Substitutions in a nanobody designed against a bacterial restriction endonuclease

The target is a bacterial restriction endonuclease: MPYKYEIINCQDPYNNSNIKRTYKVIKFTFDNNNPHAPFYYNKAWELAQKVNPHKANDSINKRDKDRLILDTLGGVLSEYGWYFYIKGIFGDIVSFTPFQSASNQIDLLLNNGKKIEVRSSFPRNGIKFALCNERYHFKNICKYDNLYKPNEVDKDFFACVLFETPKADMLESKNIIFYLIGGSTREMMEDENISFKSDLVAEDDLTQEKTTYKVIKLSNALDIEGFEKYMINMGYNKIKSNQKSLKTI

The starting nanobody, numbered sequentially along its chain, is: DVQLVESGGGLVQAGGSLRLSCAASGFTINDYRMYWGRQAPGKGREWVSGIGANDGSTAYASSVKGRFTISRDNAKNTLYLQMNNLKPEDTALYYCAKFSVAGGKVIFYWGQGTQVTVSS

Structure prediction before any mutation:
Amino acid sequence: MPYKYEIINCQDPYNNSNIKRTYKVIKFTFDNNNPHAPFYYNKAWELAQKVNPHKANDSINKRDKDRLILDTLGGVLSEYGWYFYIKGIFGDIVSFTPFQSASNQIDLLLNNGKKIEVRSSFPRNGIKFALCNERYHFKNICKYDNLYKPNEVDKDFFACVLFETPKADMLESKNIIFYLIGGSTREMMEDENISFKSDLVAEDDLTQEKTTYKVIKLSNALDIEGFEKYMINMGYNKIKSNQKSLKTI
Amino acid sequence: DVQLVESGGGLVQAGGSLRLSCAASGFTINDYRMYWGRQAPGKGREWVSGIGANDGSTAYASSVKGRFTISRDNAKNTLYLQMNNLKPEDTALYYCAKFSVAGGKVIFYWGQGTQVTVSS
Repeated sequence: MPYKYEIINCQDPYNNSNIKRTYKVIKFTFDNNNPHAPFYYNKAWELAQKVNPHKANDSINKRDKDRLILDTLGGVLSEYGWYFYIKGIFGDIVSFTPFQSASNQIDLLLNNGKKIEVRSSFPRNGIKFALCNERYHFKNICKYDNLYKPNEVDKDFFACVLFETPKADMLESKNIIFYLIGGSTREMMEDENISFKSDLVAEDDLTQEKTTYKVIKLSNALDIEGFEKYMINMGYNKIKSNQKSLKTI
Repeated sequence: DVQLVESGGGLVQAGGSLRLSCAASGFTINDYRMYWGRQAPGKGREWVSGIGANDGSTAYASSVKGRFTISRDNAKNTLYLQMNNLKPEDTALYYCAKFSVAGGKVIFYWGQGTQVTVSS
């Protein structure tokens, strides 16, 4: 396993109000120099070929290929991060799914049939600022408005990952650092008191077309402890006899 | 001129052993992360085993751990995969690969592969 993780309590150092917030998140450190690291890069490369086979095949430009690999590497690390965390806490109740299509893809599947979508973001102002400063109203937990993708398979939980390591530095850094920050349930995304529609572009690519998302602020989202309660409420139990550090695959 | 030439494949009975070799030229093998992958008919490529640059650290897929051993000989500039207790599901075309990051780019170099066929 080319990574380790630890539980971090994040508090808002921001003092525009007298209210401090504490979010429990999981910090992952991925060791780029590990002999197992190429496995994840190969997964990202394979996914890049499937997501846009015509565009990948039509472009001989190495820069376009390298950018596509970086985009998919962030997704791959995020999915494996959530997979290993869930497996480590709750056991062999989570699996990956084969790629189907952009509108039908399910990232992780629980053995009770619940579907988890994993989304990653690269905050422009760094992870501490993104997690702990509500002035930016970081809206990192999203569901497509169905008007754009009317046949998209609905998901039960929207899991979020924030990267501390900038996308441009991922290949050359000794460590890629990212955080599992929790997420929201489908029911929360349907609650109009805490969710709203927003037109968004990628934080690292302002040239993309805006897409309408249903979003929820971090202050109303579930942190990692909230996610664990969601799992327990569905009938899953934490495994105590295997509660040591995660092991490499 | 990076070149990777695999050899040592063949037909072997289940429970048998093979040693694959990957002769490298155009670079110093110890300076790079190297790995073995395989591709069975009608399936995608599968990562099998890797070895770290300059430190000799190793990693294995769970399906081969305890049965396969990756190593290198820096004097011969050659990567090896010792495969013991072979199973029919190990039947595949085996590739060695050089992984590098240069100039902000991910670069894979692959050999043409050597066929391993395990009969039951």

All structures and binding outcomes here are computational estimates, and none has been measured.

1. Is arginine in place of the binder's Gly52 predicted to strengthen or weaken binding? It is predicted to weaken it greatly, so the starting design remains the current lead. Gly52, in the CDR2 loop, only grazes the target's Pro35, and with arginine the binder cannot be placed on the target with confidence. Glycine has no side chain, so a plausible reading is that this spot lacks room for a long, charged one.

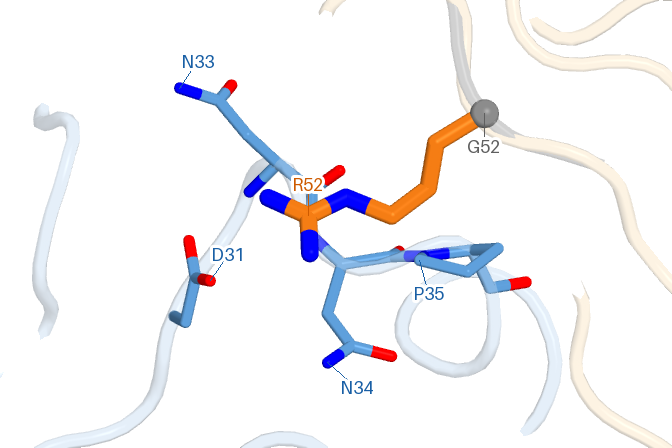
Arginine in place of Gly52, overlaid on the earlier design's pose, with the old side chain in gray, the new one in orange and target residues Asp31, Asn33, Asn34 and Pro35 in blue. Only one of the repeated predictions is pictured each time, with dashes for its possible hydrogen bonds; some don't hold up in repeat predictions, and the text doesn't count them.

2. Is the candidate with glutamate in place of the binder's Arg33 better, worse or tied? Far worse in predicted binding, and it is dropped. In CDR1, Arg33 hydrogen-bonds to the backbone of the target's Asn32 and rests against its Asn33 and Pro38. The glutamate candidate has no reliable bound arrangement to inspect. A negative charge may be poorly suited to a site beside backbone oxygens and a nonpolar proline ring.

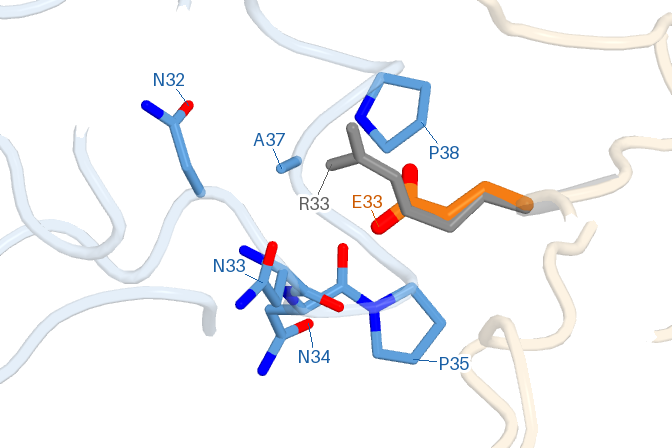
Glutamate in place of Arg33, overlaid on the earlier design's pose, with target residues including Asn32, Asn33 and Pro38.

3. Does aspartate in place of the binder's Ile107 compromise binding? No, it is predicted to strengthen it, and this candidate becomes the current lead. Neither residue keeps a consistent contact with the target from this CDR3 position, but new contacts appear elsewhere. The binder's Tyr35 hydrogen-bonds to the target's Asn42, its Val101 meets the target's Tyr41, and the backbone of its Val106 hydrogen-bonds to the target's Asp66. The benefit may be indirect, with a small, water-loving residue letting the loop settle differently.

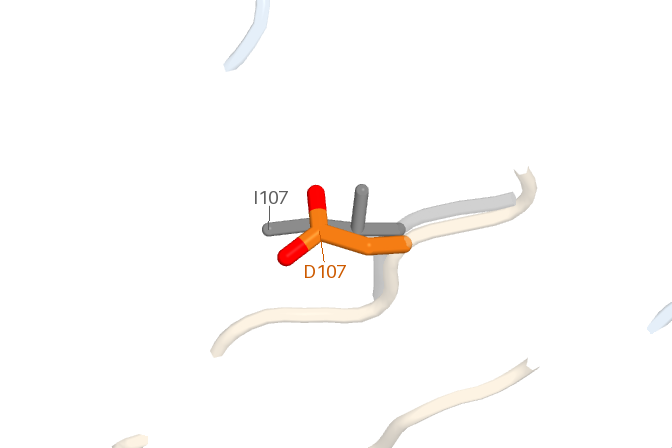
Aspartate in place of Ile107, with no target residue near enough to be drawn.

4. Should we expect tighter or looser binding with lysine in place of the binder's Gly50? Much looser, by the prediction, so the glycine stays. Gly50 lies in CDR2 and makes only glancing contact with the target's Pro35, while the lysine candidate yields no trustworthy model of the complex. As at position 52, a long, positively charged side chain probably crowds a surface that needs to approach the target closely.

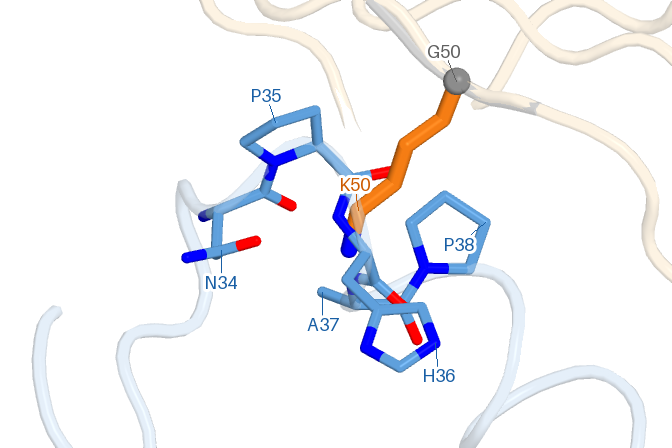
Lysine in place of Gly50, overlaid on the earlier design's pose, with target residues Asn34 through Pro38.

5. Does arginine in place of the binder's Lys105 come out ahead, behind or level? About level in computed binding, and the current lead keeps its lysine. That CDR3 residue lies against the target's Asp66. Arginine preserves the contact and adds a salt bridge to it, but also brings its positive charge near the target's Arg63. The attraction and repulsion may roughly cancel, which is why a new charge pair should be judged together with its neighbors.

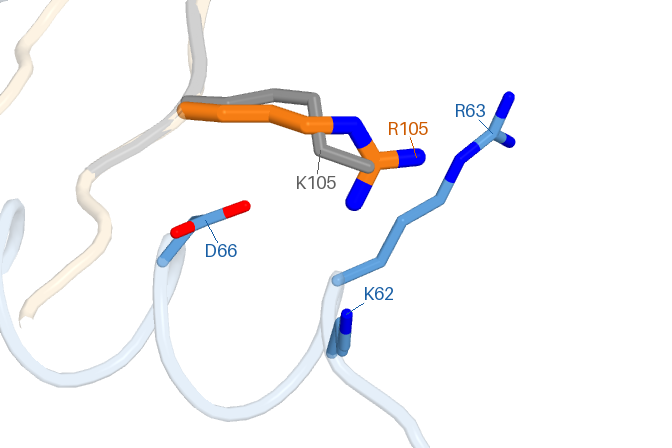
Arginine in place of Lys105, with target residues Lys62, Arg63 and Asp66.

6. Does binding suffer with glutamate in place of the binder's Phe108? No, modelled binding improves, and Glu108 joins Asp107 in the current lead. The phenylalanine, in CDR3, presses against the target's Tyr41, Asn42 and Lys65. Glutamate merely brushes the latter two, and the binder's Lys105 also loses its packing against the target's Asp66. These lost contacts do not explain the gain. An acidic residue might suit the positive charge around the target's Lys65, although no salt bridge to it is seen.

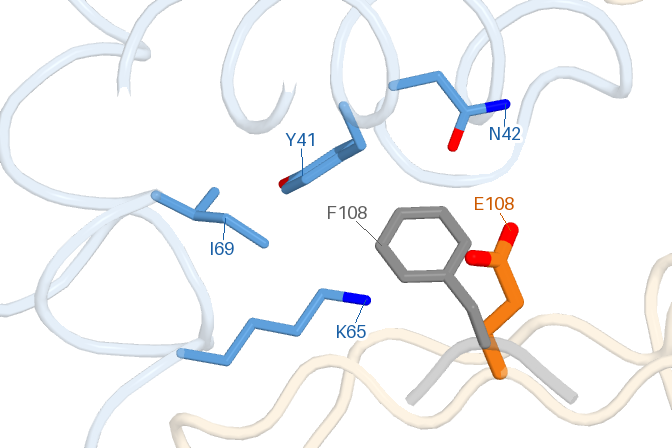
Glutamate in place of Phe108, with target residues Tyr41, Asn42, Lys65 and Ile69.

7. Is isoleucine in place of the binder's Arg33 expected to strengthen or weaken binding? It is expected to strengthen it, and the substitution is carried forward. In the design it replaces, arginine hydrogen-bonds to the backbone of the target's Asn32 and leans on its Asn33. Isoleucine gives up that bond but fits against both Asn33 and Pro38. Meanwhile, the binder's Phe99 gains contact with the target's Ala37, and its Val106 loses contact with the target's Ile69. Compact, nonpolar packing seems to be worth more here than the hydrogen bond. This also suggests that glutamate fares badly at this position because of what it introduces, since arginine itself is dispensable.

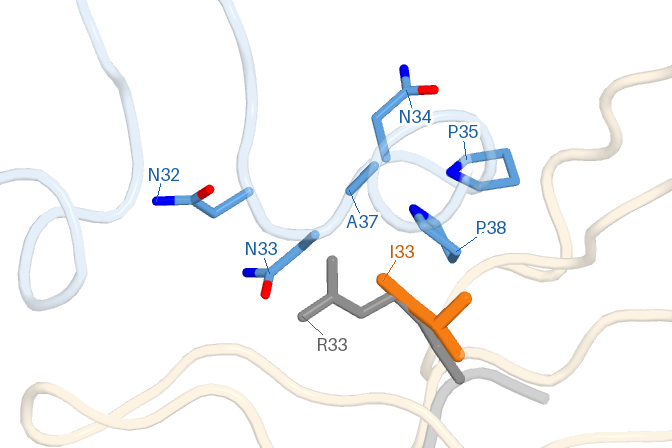
Isoleucine in place of Arg33, with target residues including Asn32, Asn33, Ala37 and Pro38.

8. Is histidine in place of the binder's Phe99 better, worse or a tie? The prediction is roughly a tie, so phenylalanine is retained. From CDR3, its ring sits against the target's Ala37, Pro38 and Tyr41. The smaller, more polar histidine still reaches Pro38 and Tyr41 but no longer Ala37. Either flat ring appears able to cover the main part of this patch.

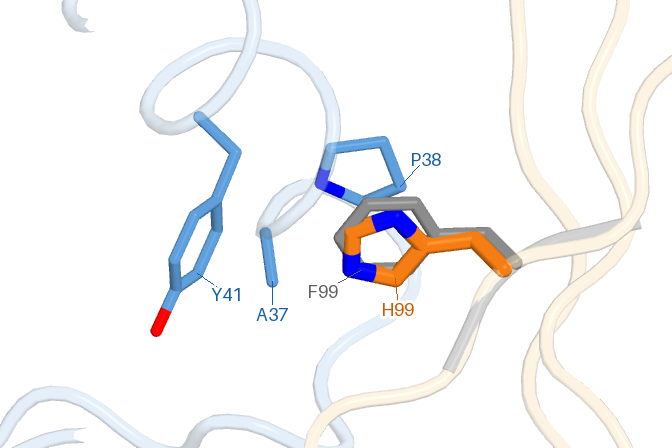
Histidine in place of Phe99, with target residues Ala37, Pro38 and Tyr41.

9. Does tryptophan in place of the binder's Gly103 compromise binding? No, predicted binding is essentially intact, and the current lead is unchanged. Both residues only skim the target's Leu171 and Glu172 from this point in CDR3. Unlike the glycines at positions 50 and 52, this one seems to have open space beside it, where a large side chain can sit without adding useful contact.

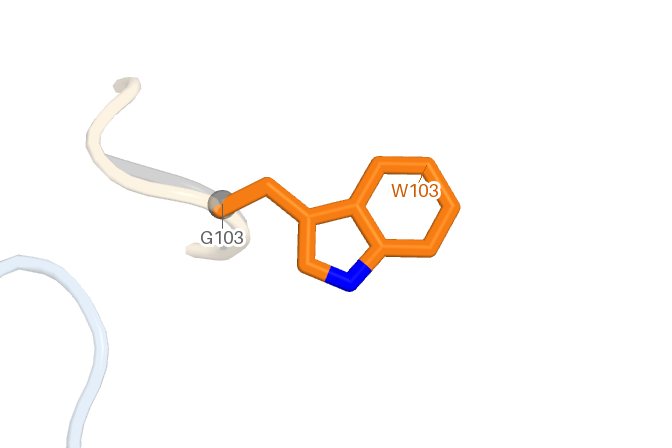
Tryptophan in place of Gly103, with no target residue close enough to be shown.

10. Does serine in place of the binder's Ala102 raise or lower predicted affinity? Neither: it stays about the same, and alanine is kept. This CDR3 residue has only marginal contact with the target's Leu171, before and after. Serine adds a hydroxyl group, which apparently finds no hydrogen-bonding partner on the target.

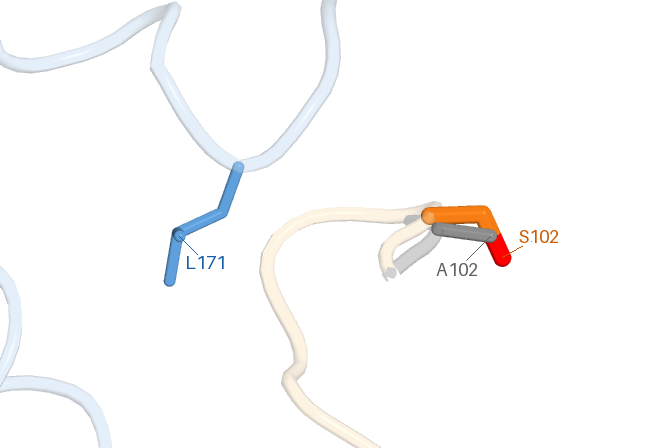
Serine in place of Ala102, with target residue Leu171.

11. Is threonine in place of the binder's Ser57 a gain, a loss or a draw? Computed binding makes it a draw, so serine stays. In CDR2, both side chains nestle against the target's Pro35. Threonine is serine with an extra methyl group, and the site seems to accept that small addition without rewarding it.

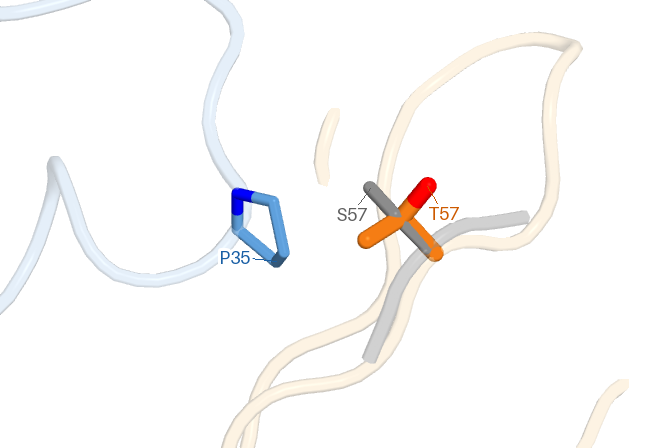
Threonine in place of Ser57, with target residue Pro35.

12. Is binding harmed by phenylalanine in place of the binder's Ile51? No, it is predicted to hold about steady, and the current lead stands. Isoleucine at this CDR2 position scarcely reaches the target's Pro35, and the larger ring does no more. Exchanging one hydrophobic side chain for another probably leaves the surface presented to the target much as it is.

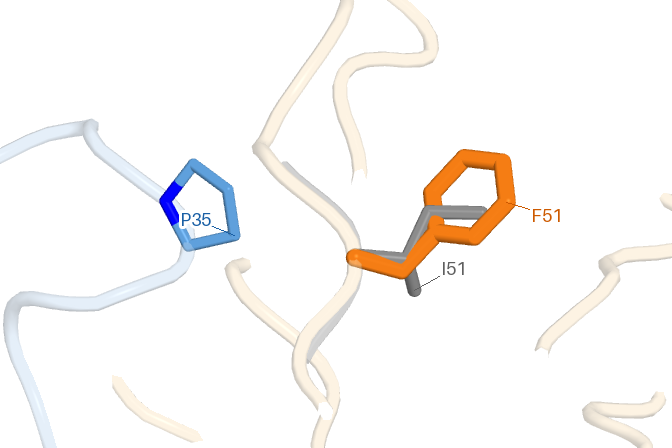
Phenylalanine in place of Ile51, with target residue Pro35.

13. Will phenylalanine in place of the binder's Thr58 strengthen or weaken modelled binding? It does neither to any clear degree, and is not adopted. This is another CDR2 position on the fringe of the target's Pro35, with only faint contact from either residue. Indifference to so large a change in size and polarity suggests that the side chain contributes little to the interface.

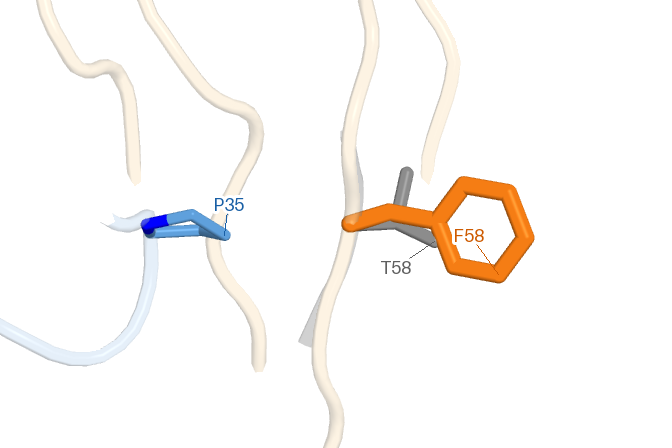
Phenylalanine in place of Thr58, with target residue Pro35.

14. Does asparagine in place of the binder's Lys105 rank above, below or alongside the current lead? Alongside it in predicted binding, so lysine remains. In the current lead, this CDR3 lysine only brushes the target's Asp66 and Leu171, whereas asparagine hydrogen-bonds to the target's Lys62. With arginine also making little difference here, positive charge seems unnecessary, and a new polar contact may do little more than replace bonds to water.

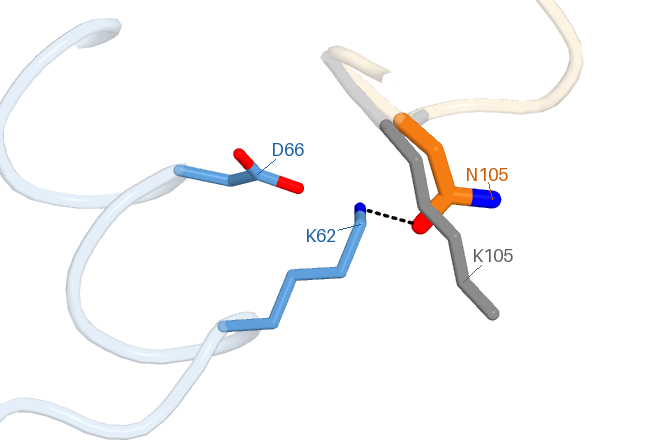
Asparagine in place of Lys105, with target residues Lys62 and Asp66.

The best design overall carries isoleucine in place of Arg33, aspartate in place of Ile107 and glutamate in place of Phe108. It is predicted to bind far better than the starting design, and its interface is modelled with confidence.

Its sequence is: DVQLVESGGGLVQAGGSLRLSCAASGFTINDYIMYWGRQAPGKGREWVSGIGANDGSTAYASSVKGRFTISRDNAKNTLYLQMNNLKPEDTALYYCAKFSVAGGKVDEYWGQGTQVTVSS

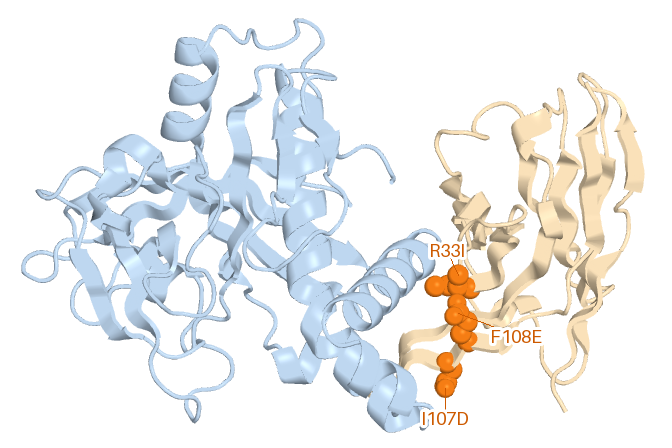
The whole final complex, with the target in pale blue, the binder in pale orange and the substituted side chains Ile33, Asp107 and Glu108 as orange spheres.

The predictions favor a binder that covers the target's stretch from Pro35 to Tyr41 mainly with nonpolar and aromatic side chains. At binder position 33 they prefer a compact hydrophobic residue against the target's Asn33 and Pro38, and at position 99 either tested ring serves against Pro38 and Tyr41. Small residues at binder positions 57 and 59 lie on the target's Pro35.

Other contacts support the final model, although no substitution tests them. The binder's Tyr35 meets the target's Pro38 and hydrogen-bonds to Asn42, while its framework Trp47 covers the target's His36, Phe39 and Ile249. The binder's Val101 and Val106 both contact the target's Tyr41 and Leu171, and the backbones of its Gly104 and Val106 hydrogen-bond to the target's Leu171 and Asp66, respectively.

At binder positions 107 and 108, the predictions favor acidic residues over the hydrophobic ones they replace. Asp107 forms a salt bridge with the target's Lys62 in the final model, though its benefit appears before that contact does. They also favor keeping the binder's Gly50 and Gly52, avoiding long, positive side chains there and glutamate at position 33. Extra bulk or polar contacts at the edge of the interface, as tried here, bring no clear predicted gain.